A binder for the antitoxin HicB from Micrococcaceae faces a chemically mixed surface. Strands and a helix display aliphatic and aromatic side chains among charged and polar ones, so the problem is to cover the oily patches without stranding polar groups away from water.

The target sequence is: MGAKRVLEATAVKEGKWWTITIPEIDQVTATKKIAEVEEYANSLAAAVLDVPNDEVEVTVTFAVPEAVSTEWEKARTETRRAKELTIDAAAHTRTVIQRLHGDGYTTRDIEKVLGMSFQRVSQILNS

The starting binder, a helical miniprotein of 68 residues, is: NGPTLETPEAIEKYIQILKEVRDKTVRKYNRLKKDPEATKEEVEAYKRRADIFQNQIDILEEAKEEKQ

Predicted starting complex, target first:
Amino acid sequence: MGAKRVLEATAVKEGKWWTITIPEIDQVTATKKIAEVEEYANSLAAAVLDVPNDEVEVTVTFAVPEAVSTEWEKARTETRRAKELTIDAAAHTRTVIQRLHGDGYTTRDIEKVLGMSFQRVSQILNS
Amino acid sequence: NGPTLETPEAIEKYIQILKEVRDKTVRKYNRLKKDPEATKEEVEAYKRRADIFQNQIDILEEAKEEKQ
């Protein structure tokens, strides 16, 4: 329940090791294994600040190489937009099915009108 | 901007900081080993931290040699 000191670190792969930088406390260290980055950063920060390990939380950002960062950001943005569009399309589809059913169309009627299996229509109406 | 390992001089700075932190941690470990109120888990945690700092020193020593 007590407040932890939160610090931000960046980890960058530099050849054979990951370089870990914690600018707020002016520290740099390294590790060979990405799995060790968070523990190494936390232990160093706690020791430098002279506090127990559980009173510090270091949040690590792992750097994406600059050579691919633009393409990665484009991929992330397009993925996020595709998820949003899928959710929107599902909401519109539900609205159409619900209105047709309210107007007296059966699931078999809706199947023919919308080109959607009656099983899927029934699933949407019962959800 | 900020801390870097780009030169041997910068690397040596951070090696010295790690050695100070390791030595402090080793001293705490040695005191806790003799303390009847310290738990086994607490003693082993300080040993692990000292090992972690030594591993970091070893890696930075290797990095310094690559830059020289």

All structures and binding effects here are computed, not measured, and may be mistaken. Each round mutates the reference, meaning the best binder so far, and is judged against it.

What comes of arginine in place of Ile52 and tryptophan in place of Phe53? Predicted binding is about the same, and the start remains the reference. Trp53 covers the same target residues as phenylalanine: Ser43, Leu44 and Ala47. Arg52 gains a salt bridge to target Glu39 while binder Arg48 loses its own, which suggests a mere trade.

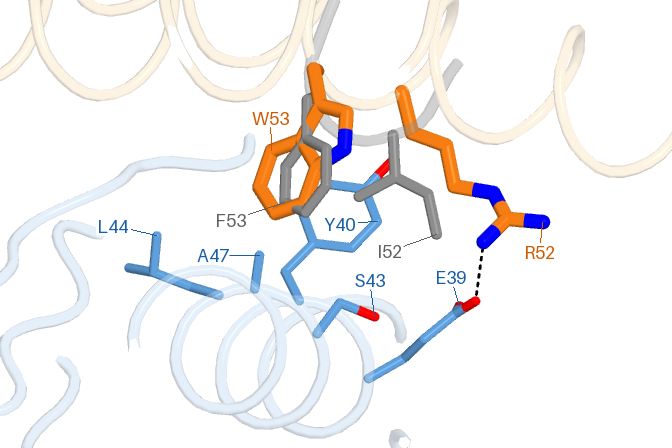
Arg52 and Trp53 near target Glu39, Tyr40 and Leu44, with old side chains gray, new ones orange and target residues blue. Throughout, dashed lines are the polar contacts of just the one model drawn; the text follows the consensus of the predictions, so the two can differ.

How does the binder fare with tyrosine in place of Pro3 and asparagine in place of Tyr14? It scores level with the reference, which stays. Tyr3 gives up proline's contacts with target Thr21 and Gln27 but hydrogen-bonds to Asp26, perhaps in compensation. Asn14 keeps target Val28 and loses Gln27.

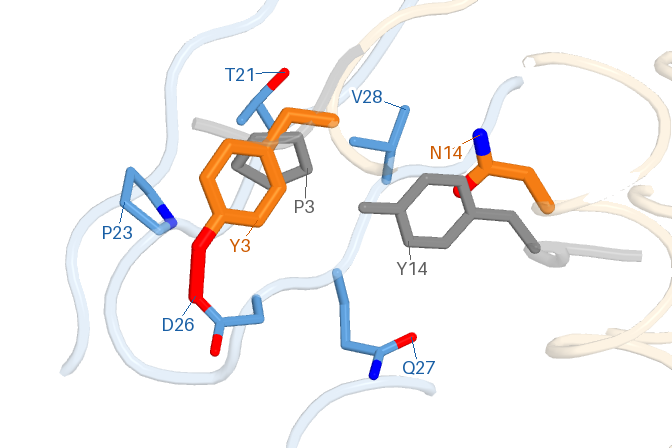
Tyr3 and Asn14 with target Asp26, Gln27 and Val28.

What about asparagine in place of Lys24 and tyrosine in place of Ile59? The pair is predicted to destabilize the complex greatly and is dropped. Ile59 sits against target Trp17, Ala30, Thr31 and Lys32, whereas Lys24 only grazes target Asp50. The variant cannot be placed reliably. Tyrosine may be too bulky, though neither mutation is tested alone.

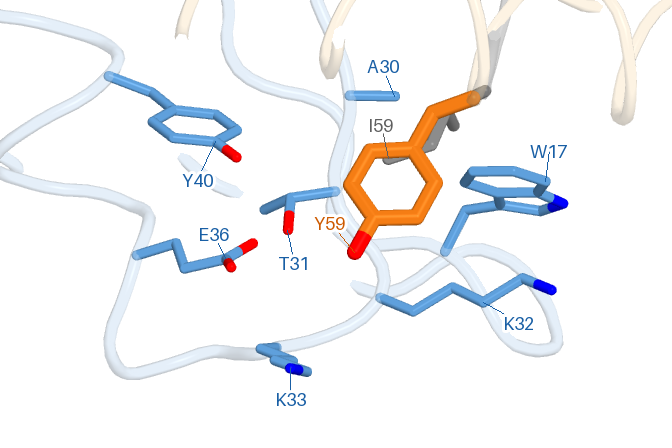
Tyrosine in place of Ile59, with target Trp17, Ala30, Thr31 and Lys32.

What follows from alanine in place of both Leu18 and Arg49? The change is predicted to be harmless but brings no gain, so it is not kept. Leu18's faint contacts with target Thr29 and Leu44 disappear, as does Arg49's hydrogen bond to target Asn53. Neither seems essential in this background.

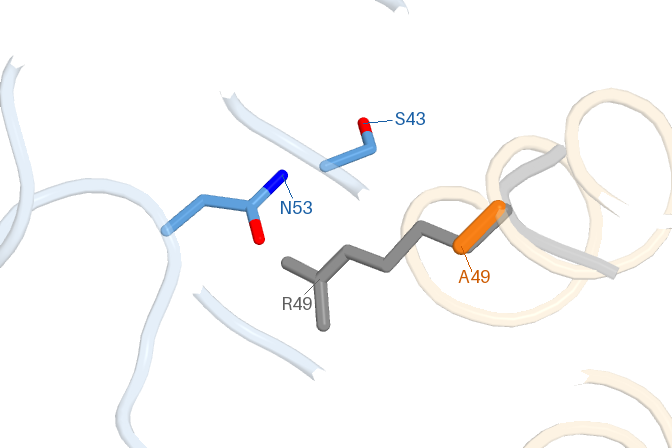
Alanine in place of Arg49, with target Ser43 and Asn53.

How do leucine in place of Pro3, leucine in place of Phe53 and aspartate in place of Asn55 combine? Predicted binding is far weaker, and the reference stands. The original residues meet the target's strand around Val28, its helix around Leu44 and its Tyr40, respectively. With no dependable model of the new complex, the cause cannot be assigned.

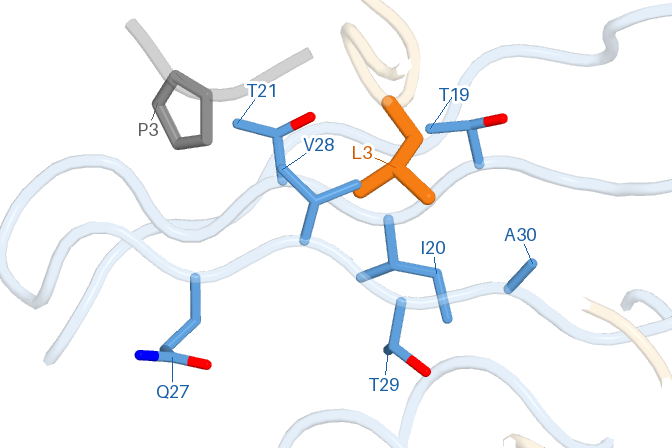
Leucine in place of Pro3, overlaid on the reference near target Thr21, Gln27 and Val28.

What happens with lysine in place of Pro3 and aspartate in place of Glu6? The variant scores above the reference and replaces it. Lys3 abandons proline's strand contacts and just brushes target Glu14, while Asp6, like the glutamate, has no lasting partner. Binder Thr4 now rests on target Val28, but the contacts do not really explain the gain.

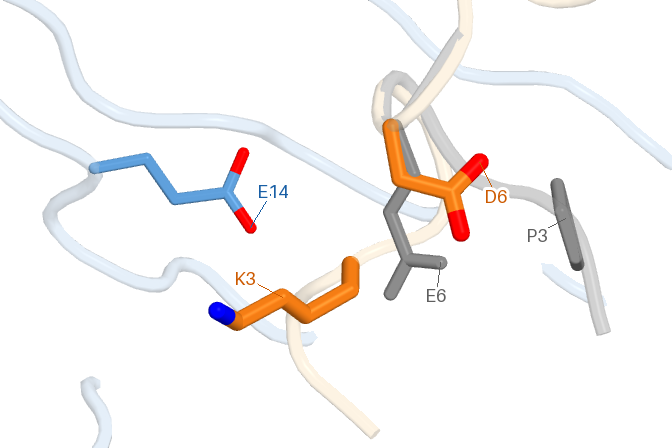
Lys3 and Asp6 with target Glu14, the old binder overlaid on the new.

What is the effect of methionine in place of both Val21 and Gln56? Together they are expected to enhance affinity, and both carry forward. On the first helix, Met21 lies against target Gln27, Leu44 and Val48, where valine hardly reached the surface. On the second, Met56 loses a hydrogen bond to target Thr29 but still covers it and Tyr40. Better hydrophobic burial is plausible, with the credit undivided.

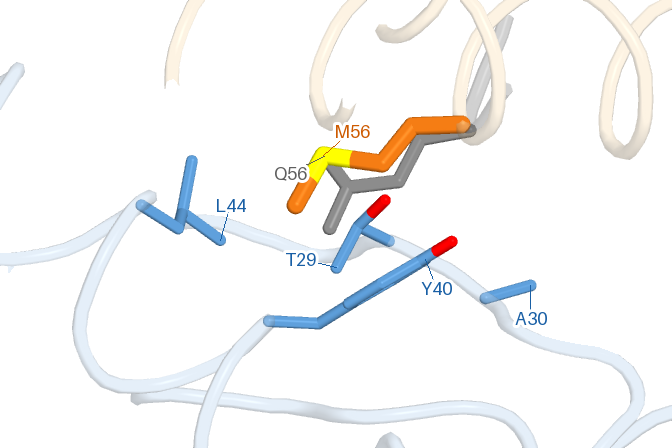
Methionine in place of Gln56, with target Thr29, Ala30, Tyr40 and Leu44.

What of proline in place of Lys3, leucine in place of Met21 and methionine in place of Ala63? The set is predicted to stabilize the complex and becomes the reference. Pro3 again spans target Thr21, Asp26, Gln27 and Val28. Leu21 meets target Ala47 and Val48, leaving Gln27 and Leu44, and Met63 offers target Trp17 a larger nonpolar partner. Any of these could contribute.

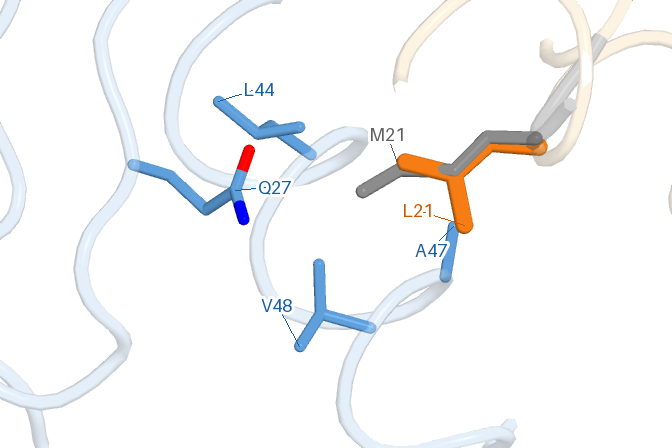
Leucine in place of Met21, with target Gln27, Leu44, Ala47 and Val48.

How do glutamine in place of Asn1 and isoleucine in place of Leu21 compare? Predicted binding hardly moves, and neither is adopted. Position 1 stays off the interface. Ile21 draws back from target Ala47 and Val48, possibly offset by binder Leu60 reaching target Thr29 and Ala30.

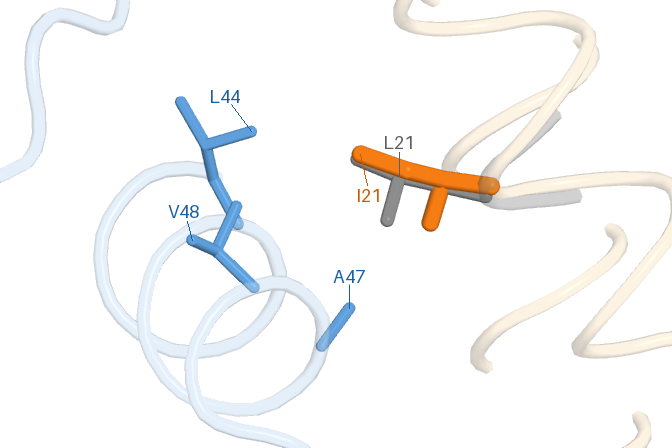
Isoleucine in place of Leu21, with target Leu44, Ala47 and Val48.

What results from histidine in place of Leu21, aspartate in place of Arg49 and phenylalanine in place of Asn55? This variant scores far below the reference and is set aside. Arg49's hydrogen bonds to target Asn53 and the Val51 backbone vanish, and Asp49 lies near target Asp50, where repulsion is likely. His21 keeps only target Val48. Phe55 reaches target Tyr40, but the binder shifts and its Pro3 loses most of its contacts.

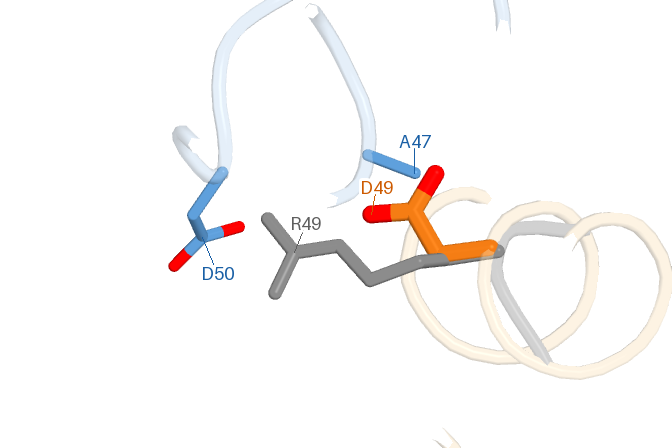
Aspartate in place of Arg49, with target Ala47 and Asp50.

And isoleucine in place of Arg49, leucine in place of Phe53 and isoleucine in place of Glu62? The combination is predicted to be very harmful and is discarded. No trustworthy arrangement emerges. Isoleucine can supply neither Arg49's hydrogen bonds nor Glu62's salt bridges to target Lys16 and Lys32, and losing these along with the Phe53 ring may be too much at once.

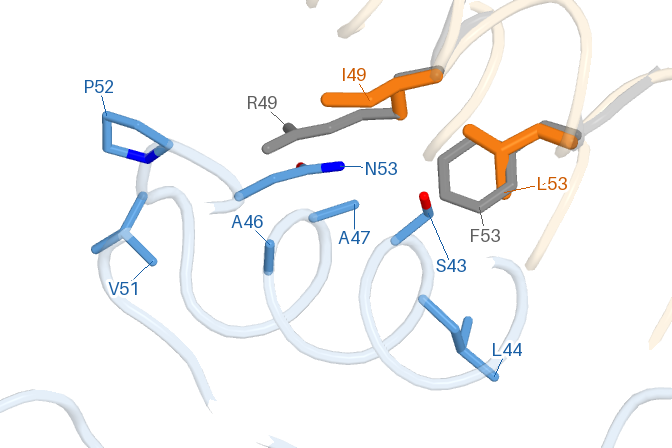
Ile49 and Leu53 overlaid on the reference near target Leu44, Ala47, Val51 and Asn53.

What do methionine in place of Tyr46 and tryptophan in place of Asn55 do? They are expected to reduce affinity, so the reference holds. Position 46 only skims the target either way. Trp55 presses on target Tyr40 and Ser43, where asparagine had little contact, but the binder moves and its Pro3 leaves target Asp26, Gln27 and Val28. Added bulk here may cost contacts elsewhere.

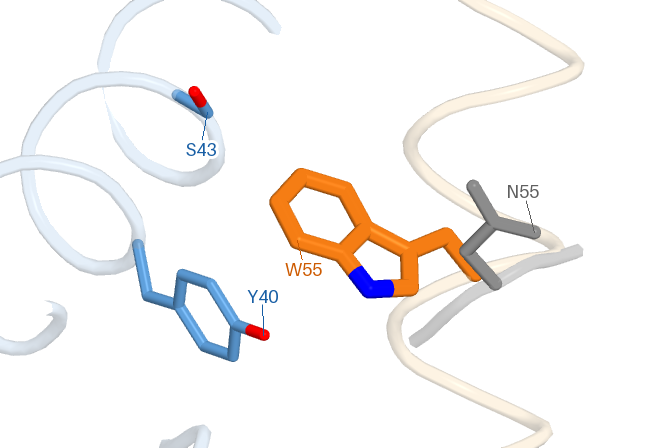
Tryptophan in place of Asn55, with target Tyr40 and Ser43.

How does the complex respond to serine in place of Leu18, phenylalanine in place of Ile59 and isoleucine in place of Glu66? Predicted binding is much weaker, and none is retained. The binder shifts, leaving all three without steady target partners. Gone are Ile59's packing against target Ala30 and Thr31 and Glu66's salt bridge to target Lys16. A ring at 59 is again suspect, though serine could also loosen the binder's core.

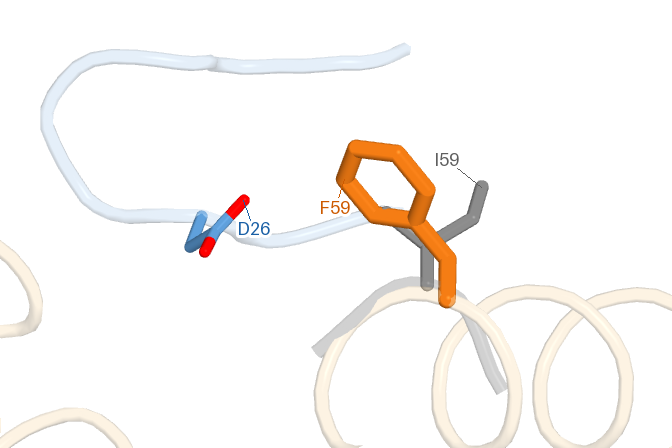
Phenylalanine in place of Ile59, with target Asp26.

What comes of arginine in place of Tyr14 and leucine in place of Phe53? The pair is predicted to be harmless, without displacing the reference. Arg14 keeps target Val28 and hydrogen-bonds to the Asp26 backbone, while Leu53 only grazes target Leu44 and Ala47. Leucine at 53 is therefore unlikely to explain the earlier large losses by itself.

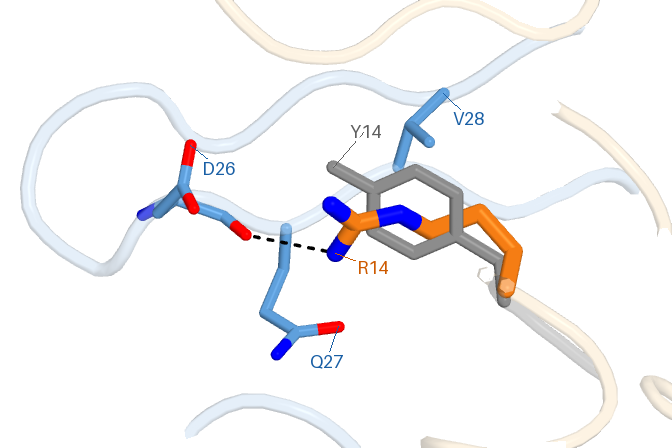
Arginine in place of Tyr14, with target Asp26, Gln27 and Val28.

What about leucine in place of Pro3 and phenylalanine in place of Leu21? Expected affinity is essentially unchanged, as is the reference. Leu3 covers much the same patch as proline, exchanging target Gln27 for Pro23, and Phe21 keeps target Ala47 and Val48. Both sites appear to accept other hydrophobic shapes.

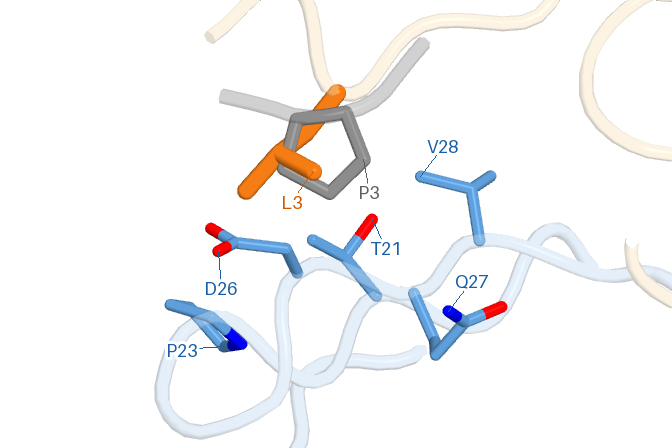
Leucine in place of Pro3, with target Thr21, Pro23, Asp26 and Val28.

How do arginine in place of Met63 and tyrosine in place of Glu66 fare? They score alongside the reference and are not carried forward. Both positions still touch target Trp17. Arg63 adds a salt bridge to target Glu14 and a hydrogen bond to Thr19, which may balance the lost bridge from position 66 to target Lys16.

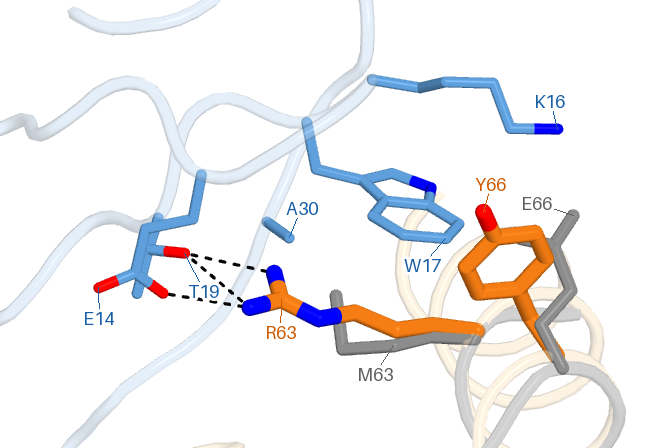
Arg63 and Tyr66 with target Glu14, Lys16, Trp17 and Thr19.

What happens with asparagine in place of Thr4 and aspartate in place of Asn55? The predicted effect is neutral, and the reference stays. Position 4 still just brushes target Val28. Asp55 gains a hydrogen bond to target Tyr40 but approaches the target's negative Glu36, so attraction and repulsion may cancel.

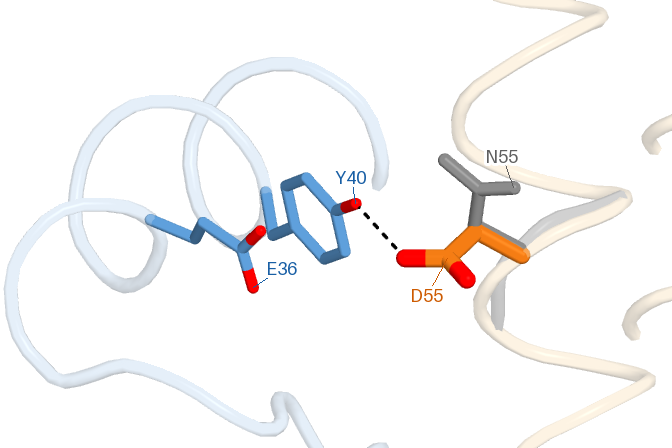
Aspartate in place of Asn55, with target Glu36 and Tyr40.

What follows from glutamine in place of Tyr14 and arginine in place of Ile17? Predicted binding is about equal, so neither is kept. Gln14 hydrogen-bonds to target Gln27 and the Val28 backbone, where tyrosine simply packed. Arg17 turns a marginal position into a salt bridge with target Asp26. These bonds may only repay the cost of shedding water.

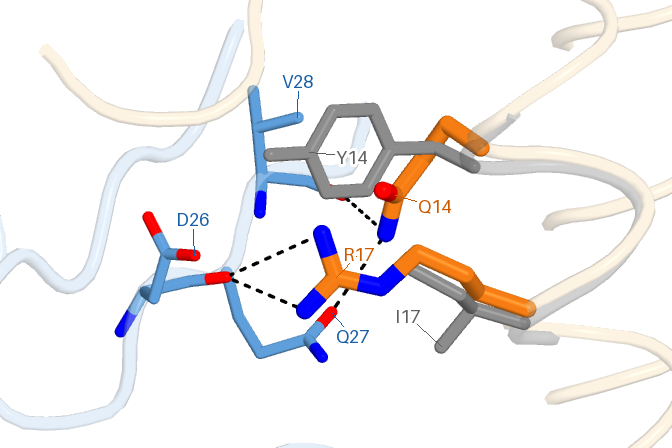
Gln14 and Arg17 with target Asp26, Gln27 and Val28.

How do valine in place of Thr4, tyrosine in place of Arg48 and tryptophan in place of Glu66 combine? The variant scores on a par with the reference, which remains. Val4 stays peripheral. Tyr48 exchanges the salt bridge to target Glu39 for a hydrogen bond and packing, and Trp66 keeps target Trp17 while losing Lys16. Both salt bridges seem replaceable.

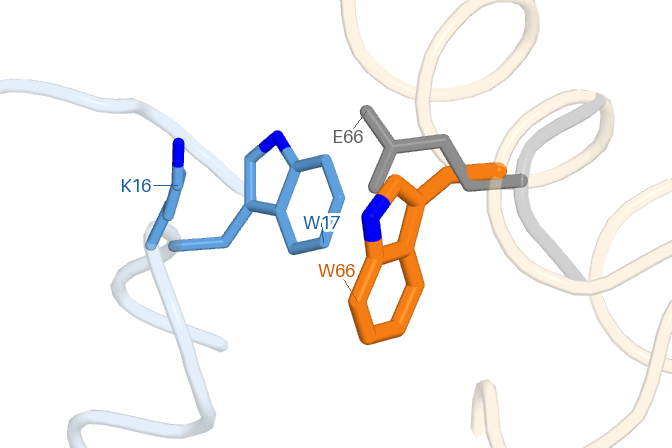
Tryptophan in place of Glu66, with target Lys16 and Trp17.

The best design overall is the reference from the eighth round: NGPTLDTPEAIEKYIQILKELRDKTVRKYNRLKKDPEATKEEVEAYKRRADIFQNMIDILEEMKEEKQ

It differs from the start by Asp6, Leu21, Met56 and Met63. Its predicted binding is far stronger, and its interface is modelled with confidence.

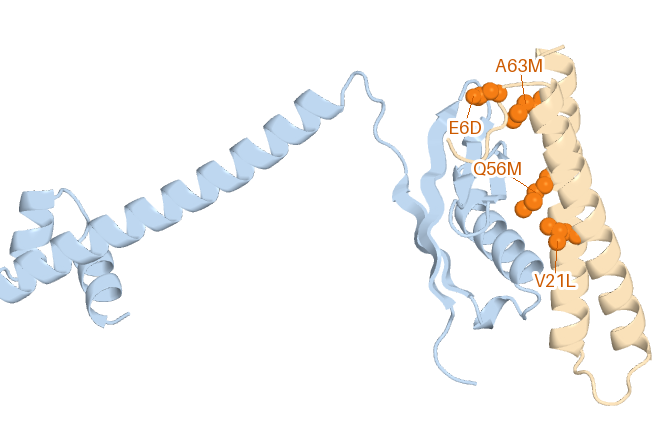
The whole final complex, with the target pale blue, the binder pale orange and side chains that differ from the start as orange spheres.

The predictions favor a hydrophobic center on the binder. Leu21 and Phe53 cover the target helix around Ala47, Ile52 and Met56 meet target Tyr40, Ile59 lies on target Ala30 and Thr31, and Met63 rests on target Trp17. Positions 21 and 53 accept several nonpolar shapes. Binder Pro3 and Tyr14 cover the strand around target Val28, although both tolerate quite different side chains.

Around the rim, the favored design has complementary polar partners: binder Lys24 for target Asp50, Arg48 for target Glu39, Arg49 for target Asn53, and Glu62 and Glu66 for the target's lysines. Extra polar bonds bring no clear predicted gain. The models argue against aromatic rings at binder positions 55 and 59, a negative charge at 49, and disturbing several interface residues at once, though each warning rests on mutations made in combination.